User: Which surface does this 84-residue minibinder cover on its target, a T9SS type A sorting domain-containing protein from an uncultured Chryseobacterium?

Target: MRRTILATNDVKADADNWVIYPNPSSAGEKLYIKTKNSRNLTVTVSDMSGRVIEKPSLSEEGNGTLRINHHLEKGVYMLQVSDGKESKSSKLIIK

Starting binder: SRVLFPFLAKSPILMENELRKEGINFRIRRLKFNDDDEEQIIPGHWLYSLVVSKKDAFLAEIIMLRLVDEGKMQLGGNQGRVVD

A model of the two together, with the target as the first chain:
Amino acid sequence: MRRTILATNDVKADADNWVIYPNPSSAGEKLYIKTKNSRNLTVTVSDMSGRVIEKPSLSEEGNGTLRINHHLEKGVYMLQVSDGKESKSSKLIIK
Amino acid sequence: SRVLFPFLAKSPILMENELRKEGINFRIRRLKFNDDDEEQIIPGHWLYSLVVSKKDAFLAEIIMLRLVDEGKMQLGGNQGRVVD
């Protein structure tokens, strides 16, 4: 890594600004997203073929944490998080 | 090219040991989630990034998913992101 001597940029550029946990998550277990900027977030859950399964609502938990109010069955999904400017995705495992 | 796999764990040691067994060259760093990274995301867990070469990425991901399935670590966000 061509780490910049300055203390700010490369560490944050290597990190994911959004963390989804617990992942894997059990059925009935609360699922959260922690983010530096929680405003105007939307979540879309798709199956592995790309079919949209659910767009769960989000509840504010404070301190940059939102609860993802999902009704997913066991399976592997792709979870996409968007703030209208950027979108990131993560594999989500419900066990 | 290199590939990045973020993960949550109490320690990177188990992942490091498995990668060494396979002869995979890697770099693991503990990452700050934000500027005030004094708080654990889950009690006792820290965010790490694993970086491996593209040729090793498939096996590294299989190893990671096995440790996740065994309950020894959790997936981070944006898995499998290509980096410089």

Advisor: It lies across strands and adjoining loops, chiefly the target's D14 to P24, with K34, T35, S90, K91 and I93. All structures and effects on binding here are computed predictions, not laboratory measurements.

User: Taking that binder as the working design, what does F33→Y do?

Advisor: Predicted binding is weaker. The binder's loop residue F33 nestles among target N17, W18, V19, K34 and T35, and with tyrosine the binder cannot be placed reliably. The site may have little room for an added hydroxyl.

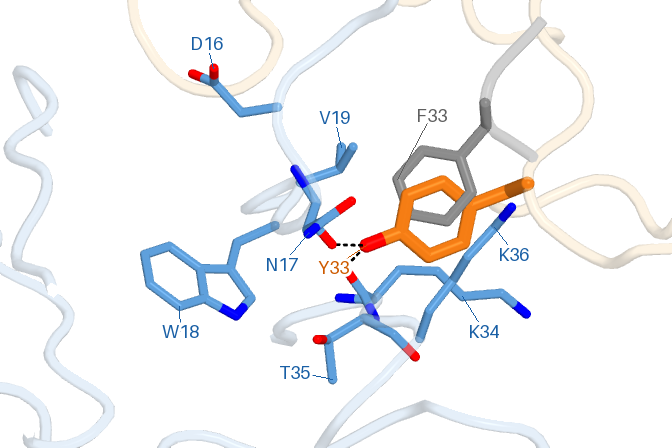
Binder edit F33→Y, old side chain gray and new orange, with target D16 to V19 and K34 to K36 in blue. These views use one predicted model apiece and draw its polar contacts as dashes; the text goes by what most predictions agree on, which may be fewer bonds.

User: What about I42→M?

Advisor: This candidate outperforms the start in silico and becomes the working design. Either side chain at this loop position rests against target Y21, though the pose shifts. Flexible methionine may fit the aromatic ring more comfortably than branched isoleucine.

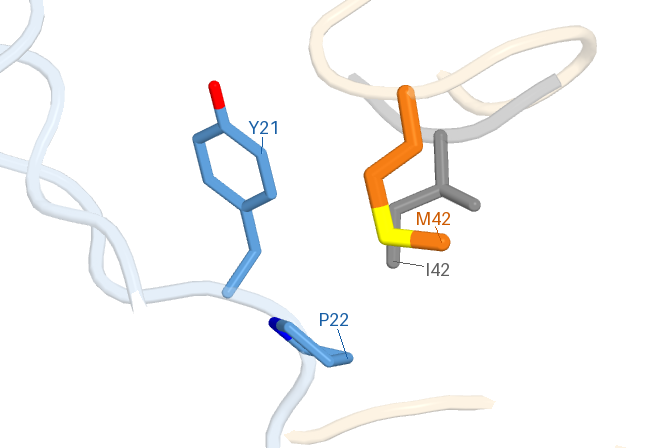
I42→M beside target Y21 and P22.

User: And L31→I?

Advisor: Predicted binding is about the same, so leucine stays. On the binder's second strand, L31 touches target A15, while isoleucine finds no lasting partner as the pose moves. That small hydrophobic contact appears dispensable.

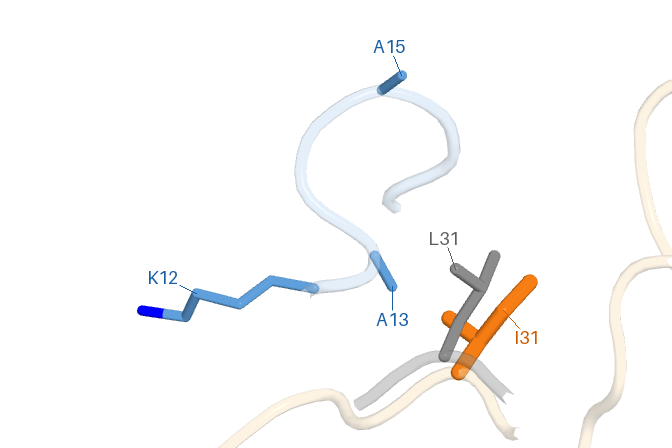
L31→I with target K12, A13 and A15.

User: How does R27→K fare?

Advisor: It ties with the working design in silico and is not kept. R27, also on the second strand, leans on target L6. Lysine loses that contact, and binder F33 slips from target N17 and W18, at no evident net cost.

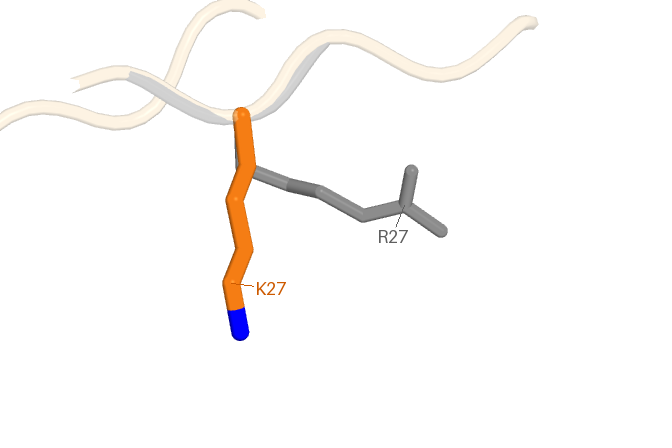
R27→K, with the old binder laid onto the new pose and no target residue close enough to draw.

User: What does the same swap do at R29→K?

Advisor: Predicted binding hardly changes, and arginine remains. This second-strand residue only grazes target A13, and lysine keeps the charge without a steady contact, so there is probably little to lose.

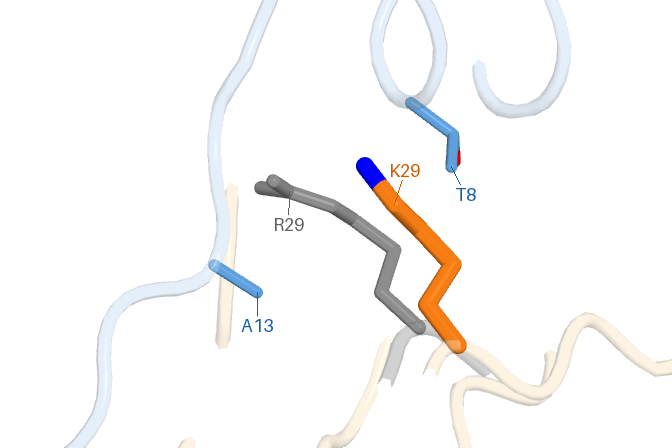
R29→K near target T8 and A13.

User: What happens with I41→N?

Advisor: The candidate underperforms badly in silico. The binder's loop residue I41 sits against target V19 and Y21, and asparagine leaves no dependable pose. A polar amide is probably a poor cover for these hydrophobic side chains, since it must shed water and may find no hydrogen bonds in return.

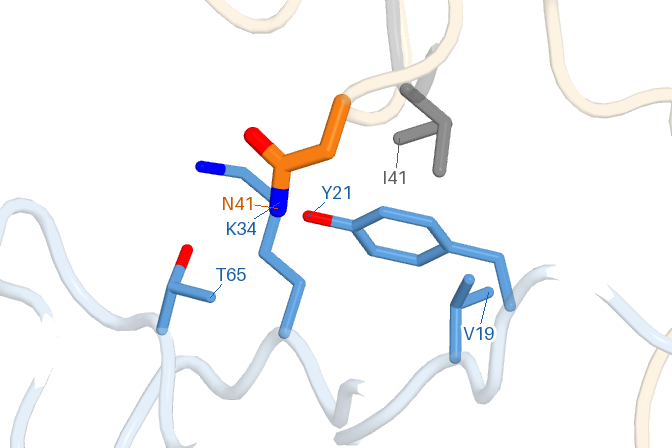
I41→N laid onto the earlier design's pose, with target V19, Y21, K34 and T65.

User: And L8→A + L65→F + Q74→K?

Advisor: Predicted binding is much weaker, and the binder's placement becomes uncertain. In the working design, first-strand L8 contacts target V19, while loop residue Q74 meets target P22 and hydrogen-bonds to the target's N23 backbone. L65, in the second helix, has no steady target contact. Lost packing, added bulk or a disrupted hydrogen bond could each contribute, but this candidate cannot separate them.

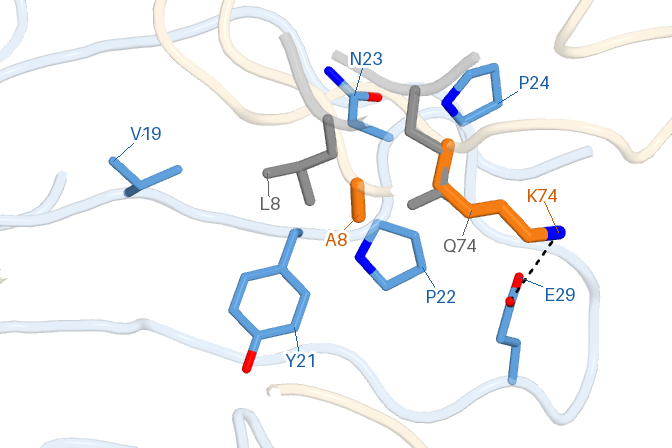
Q74→K and L8→A with target V19, Y21 to P24 and E29.

User: What comes of G77→L?

Advisor: It underperforms in silico. The loop glycine only brushes target D16 and S90, whereas leucine reaches target W18, I20 and K88. The pose shifts, adding contacts elsewhere but parting binder F33 from target K36. The contacts do not readily explain the decline; perhaps the loop needs glycine's backbone freedom.

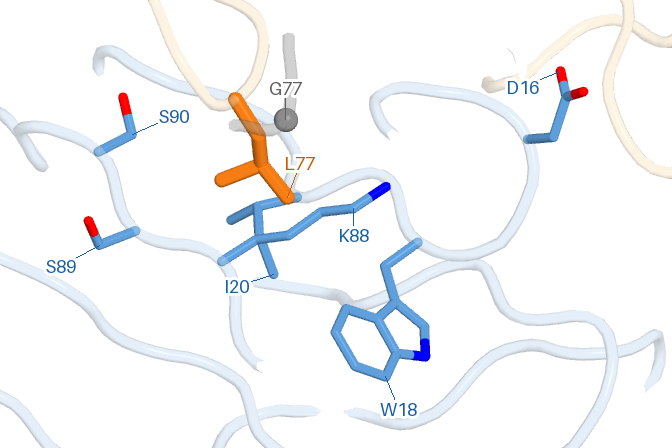
G77→L among target D16, W18, I20 and K88 to S90.

User: How about R81→Q?

Advisor: Predicted binding is stronger, and the edit joins I42→M in the working design. On the fourth strand, R81 forms a salt bridge with target D16 and a hydrogen bond to the target's D14 backbone. Glutamine holds neither, but the binder resettles: its R29 meets target N9 and V11, and its L31 trades target A15 for V11. Releasing arginine's attachments may let the second strand sit more favorably.

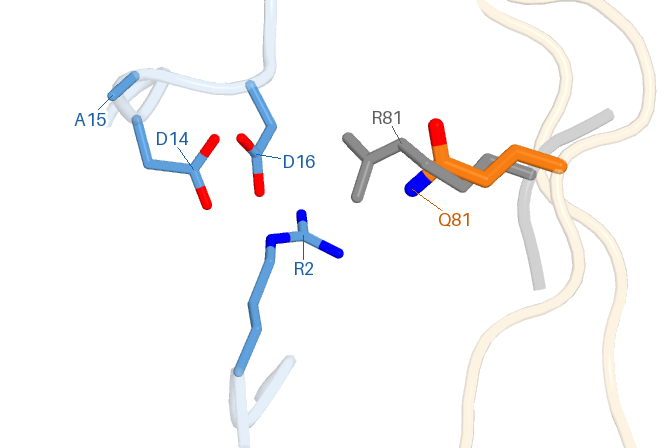
R81→Q with target R2, D14, A15 and D16.

User: What does D37→P do?

Advisor: This candidate underperforms the working design in silico. Neither loop residue holds the target steadily, yet the pose moves and binder R29, L31 and K32 lose their contacts with target V11, including a backbone hydrogen bond. Proline's rigidity may pull the neighboring strand out of position.

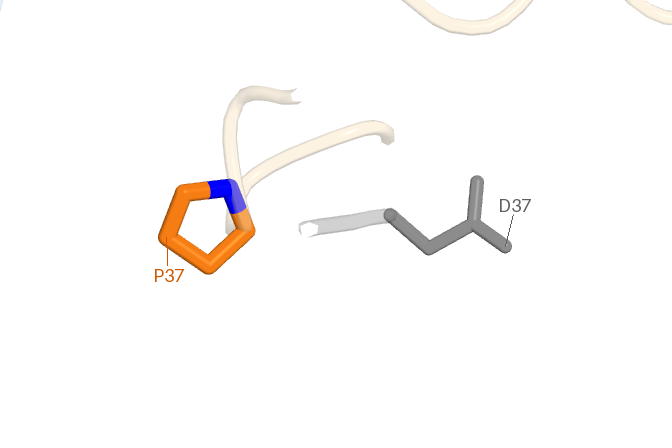
D37→P, with the old binder laid onto the new pose and no target residue within drawing distance.

User: And L31→I + D37→P + N78→P?

Advisor: Predicted binding is much stronger, and all three edits enter the working design. Binder I31 keeps leucine's contact with target V11 and adds target A13. P37 still has no steady partner. In another loop, P78 retains asparagine's packing against target W18 and K88 and adds target S89.

In the shifted pose, binder R30 gains a salt bridge with target D10, and binder Q81 a hydrogen bond to target K88, although some packing on target V19 and I93 is lost. L31→I alone is neutral and D37→P alone unfavorable, which makes N78→P tempting to credit. It is never tried alone, however, and the edits may depend on one another.

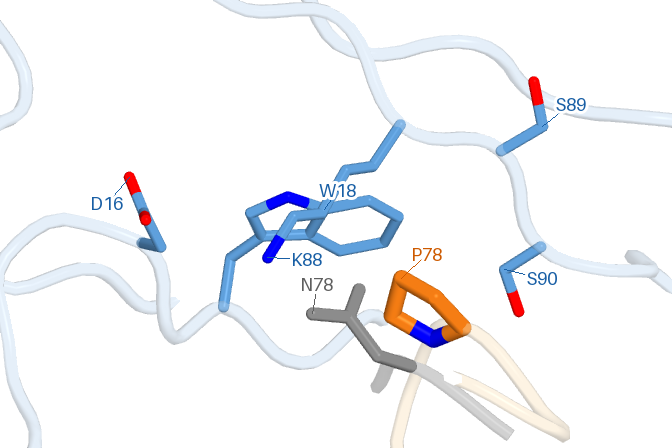
N78→P with target D16, W18 and K88 to S90.

User: What about P6→M?

Advisor: It outperforms the working design in silico and is carried forward. Proline on the first strand has no steady target contact, while methionine lightly touches target N17 and W18. Binder I41 regains target V19, and backbone hydrogen bonds form from binder G76 to target I20 and binder Q79 to target S89, while one to target S90 is lost. Methionine's reach, or the backbone NH it restores to the strand, may help the interface settle.

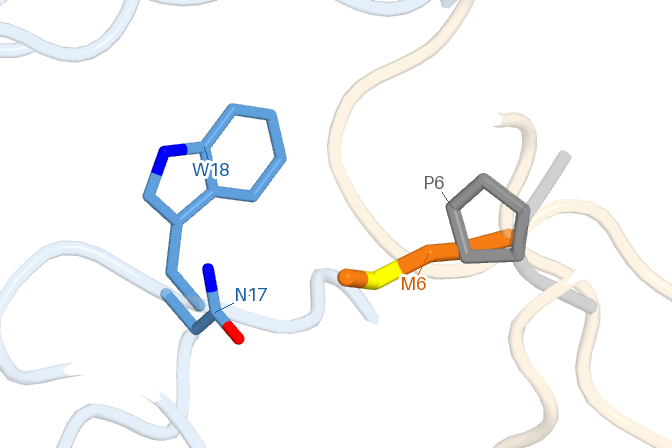
P6→M beside target N17 and W18.

User: And M6→V at that same position?

Advisor: Predicted binding is far weaker, so methionine stays. Valine skims target N17 but misses target W18, and binder R30 loses its backbone hydrogen bond with target N9, despite gains around target S90 and I93. Valine also has a backbone NH, suggesting that methionine's length or flexibility matters. Such light contacts do not explain the size of the drop.

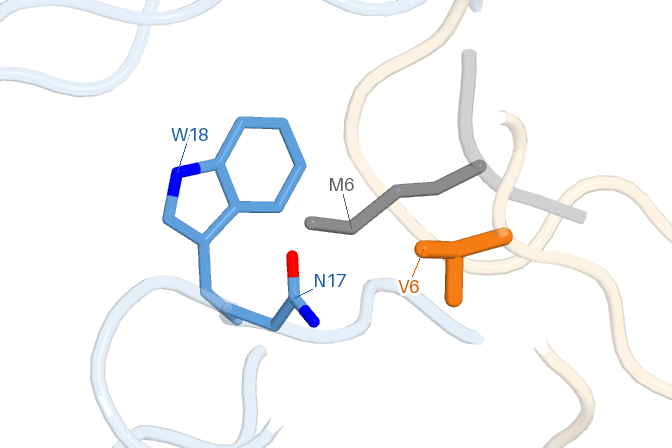
M6→V beside target N17 and W18.

User: How does D36→G fare?

Advisor: It underperforms in silico. Neither residue at this loop position grips the target, but the pose changes. Binder E39 gains a salt bridge with target K34, while binder R29 and R30 lose contacts along target N9 to V11. A looser loop may support the second strand less well.

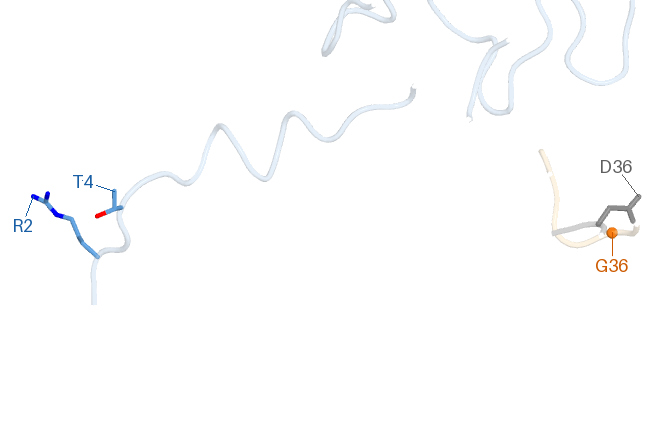
D36→G with target R2 and T4.

User: What happens with P78→V?

Advisor: Weaker binding is predicted. Proline lies against target W18 and K88, whereas valine keeps no steady contact. The loop's backbone hydrogen bonds to target I20 and S89 also disappear, though contacts form with target K91 and I93. Proline's ring probably supplies both a packing surface and a suitable bend.

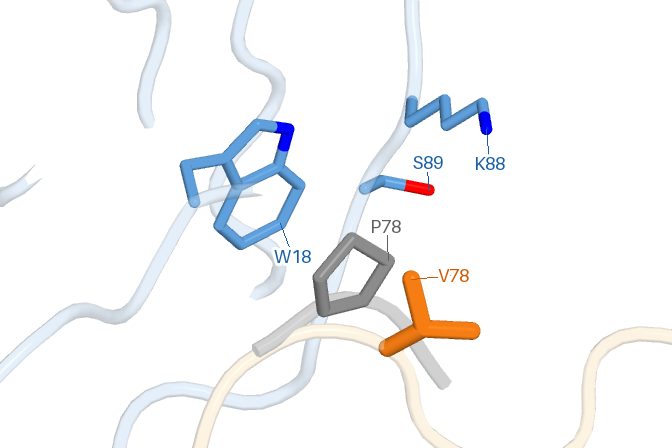
P78→V with target W18, K88 and S89.

User: And L75→T?

Advisor: The candidate underperforms by a wide margin in silico. Both loop residues make a backbone hydrogen bond with target N23, but only leucine packs against target N23 and K91. Binder I41 also leaves target V19, and binder Q79 loses contacts with target S89 and S90. Shorter, more polar threonine seems unable to replace leucine's nonpolar bulk.

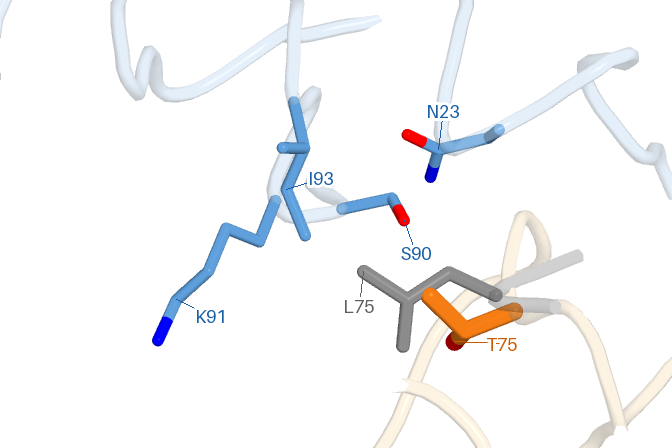
L75→T with target N23, S90, K91 and I93.

User: Which design comes out best overall?

Advisor: The working design carrying P6→M + L31→I + D37→P + I42→M + N78→P + R81→Q. Its predicted binding is much stronger than the start's, and its interface is modelled with confidence.

Final binder: SRVLFMFLAKSPILMENELRKEGINFRIRRIKFNDDPEEQIMPGHWLYSLVVSKKDAFLAEIIMLRLVDEGKMQLGGPQGQVVD

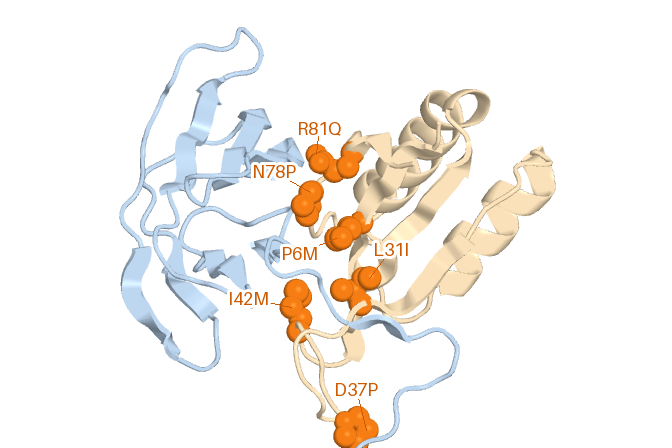
The whole final complex, target pale blue and binder pale orange, with side chains that differ from the start as orange spheres.

User: What does this target want from a binder?

Advisor: The predictions favor hydrophobic cover over target V19 and Y21, supplied by binder L8, F33, I41, M42 and L47, with a long, flexible methionine at binder position 6. They also favor backbone pairing of binder R30 and K32 along target N9 to A13, flanked by salt bridges to target D10 and K12. In the binder loop facing target W18, N23 and K88 to K91, they prefer bulky, nonpolar leucine at 75, glycine at 77 and proline at 78. At binder position 81, glutamine is preferred to arginine.

They disfavor more polar replacements at binder positions 33, 41 and 75, valine at 6 or 78, leucine at 77 and glycine at 36. Proline at 37 appears in an improvement only alongside other edits, so even a position with no target contact is best judged by its effect on the whole modelled interface.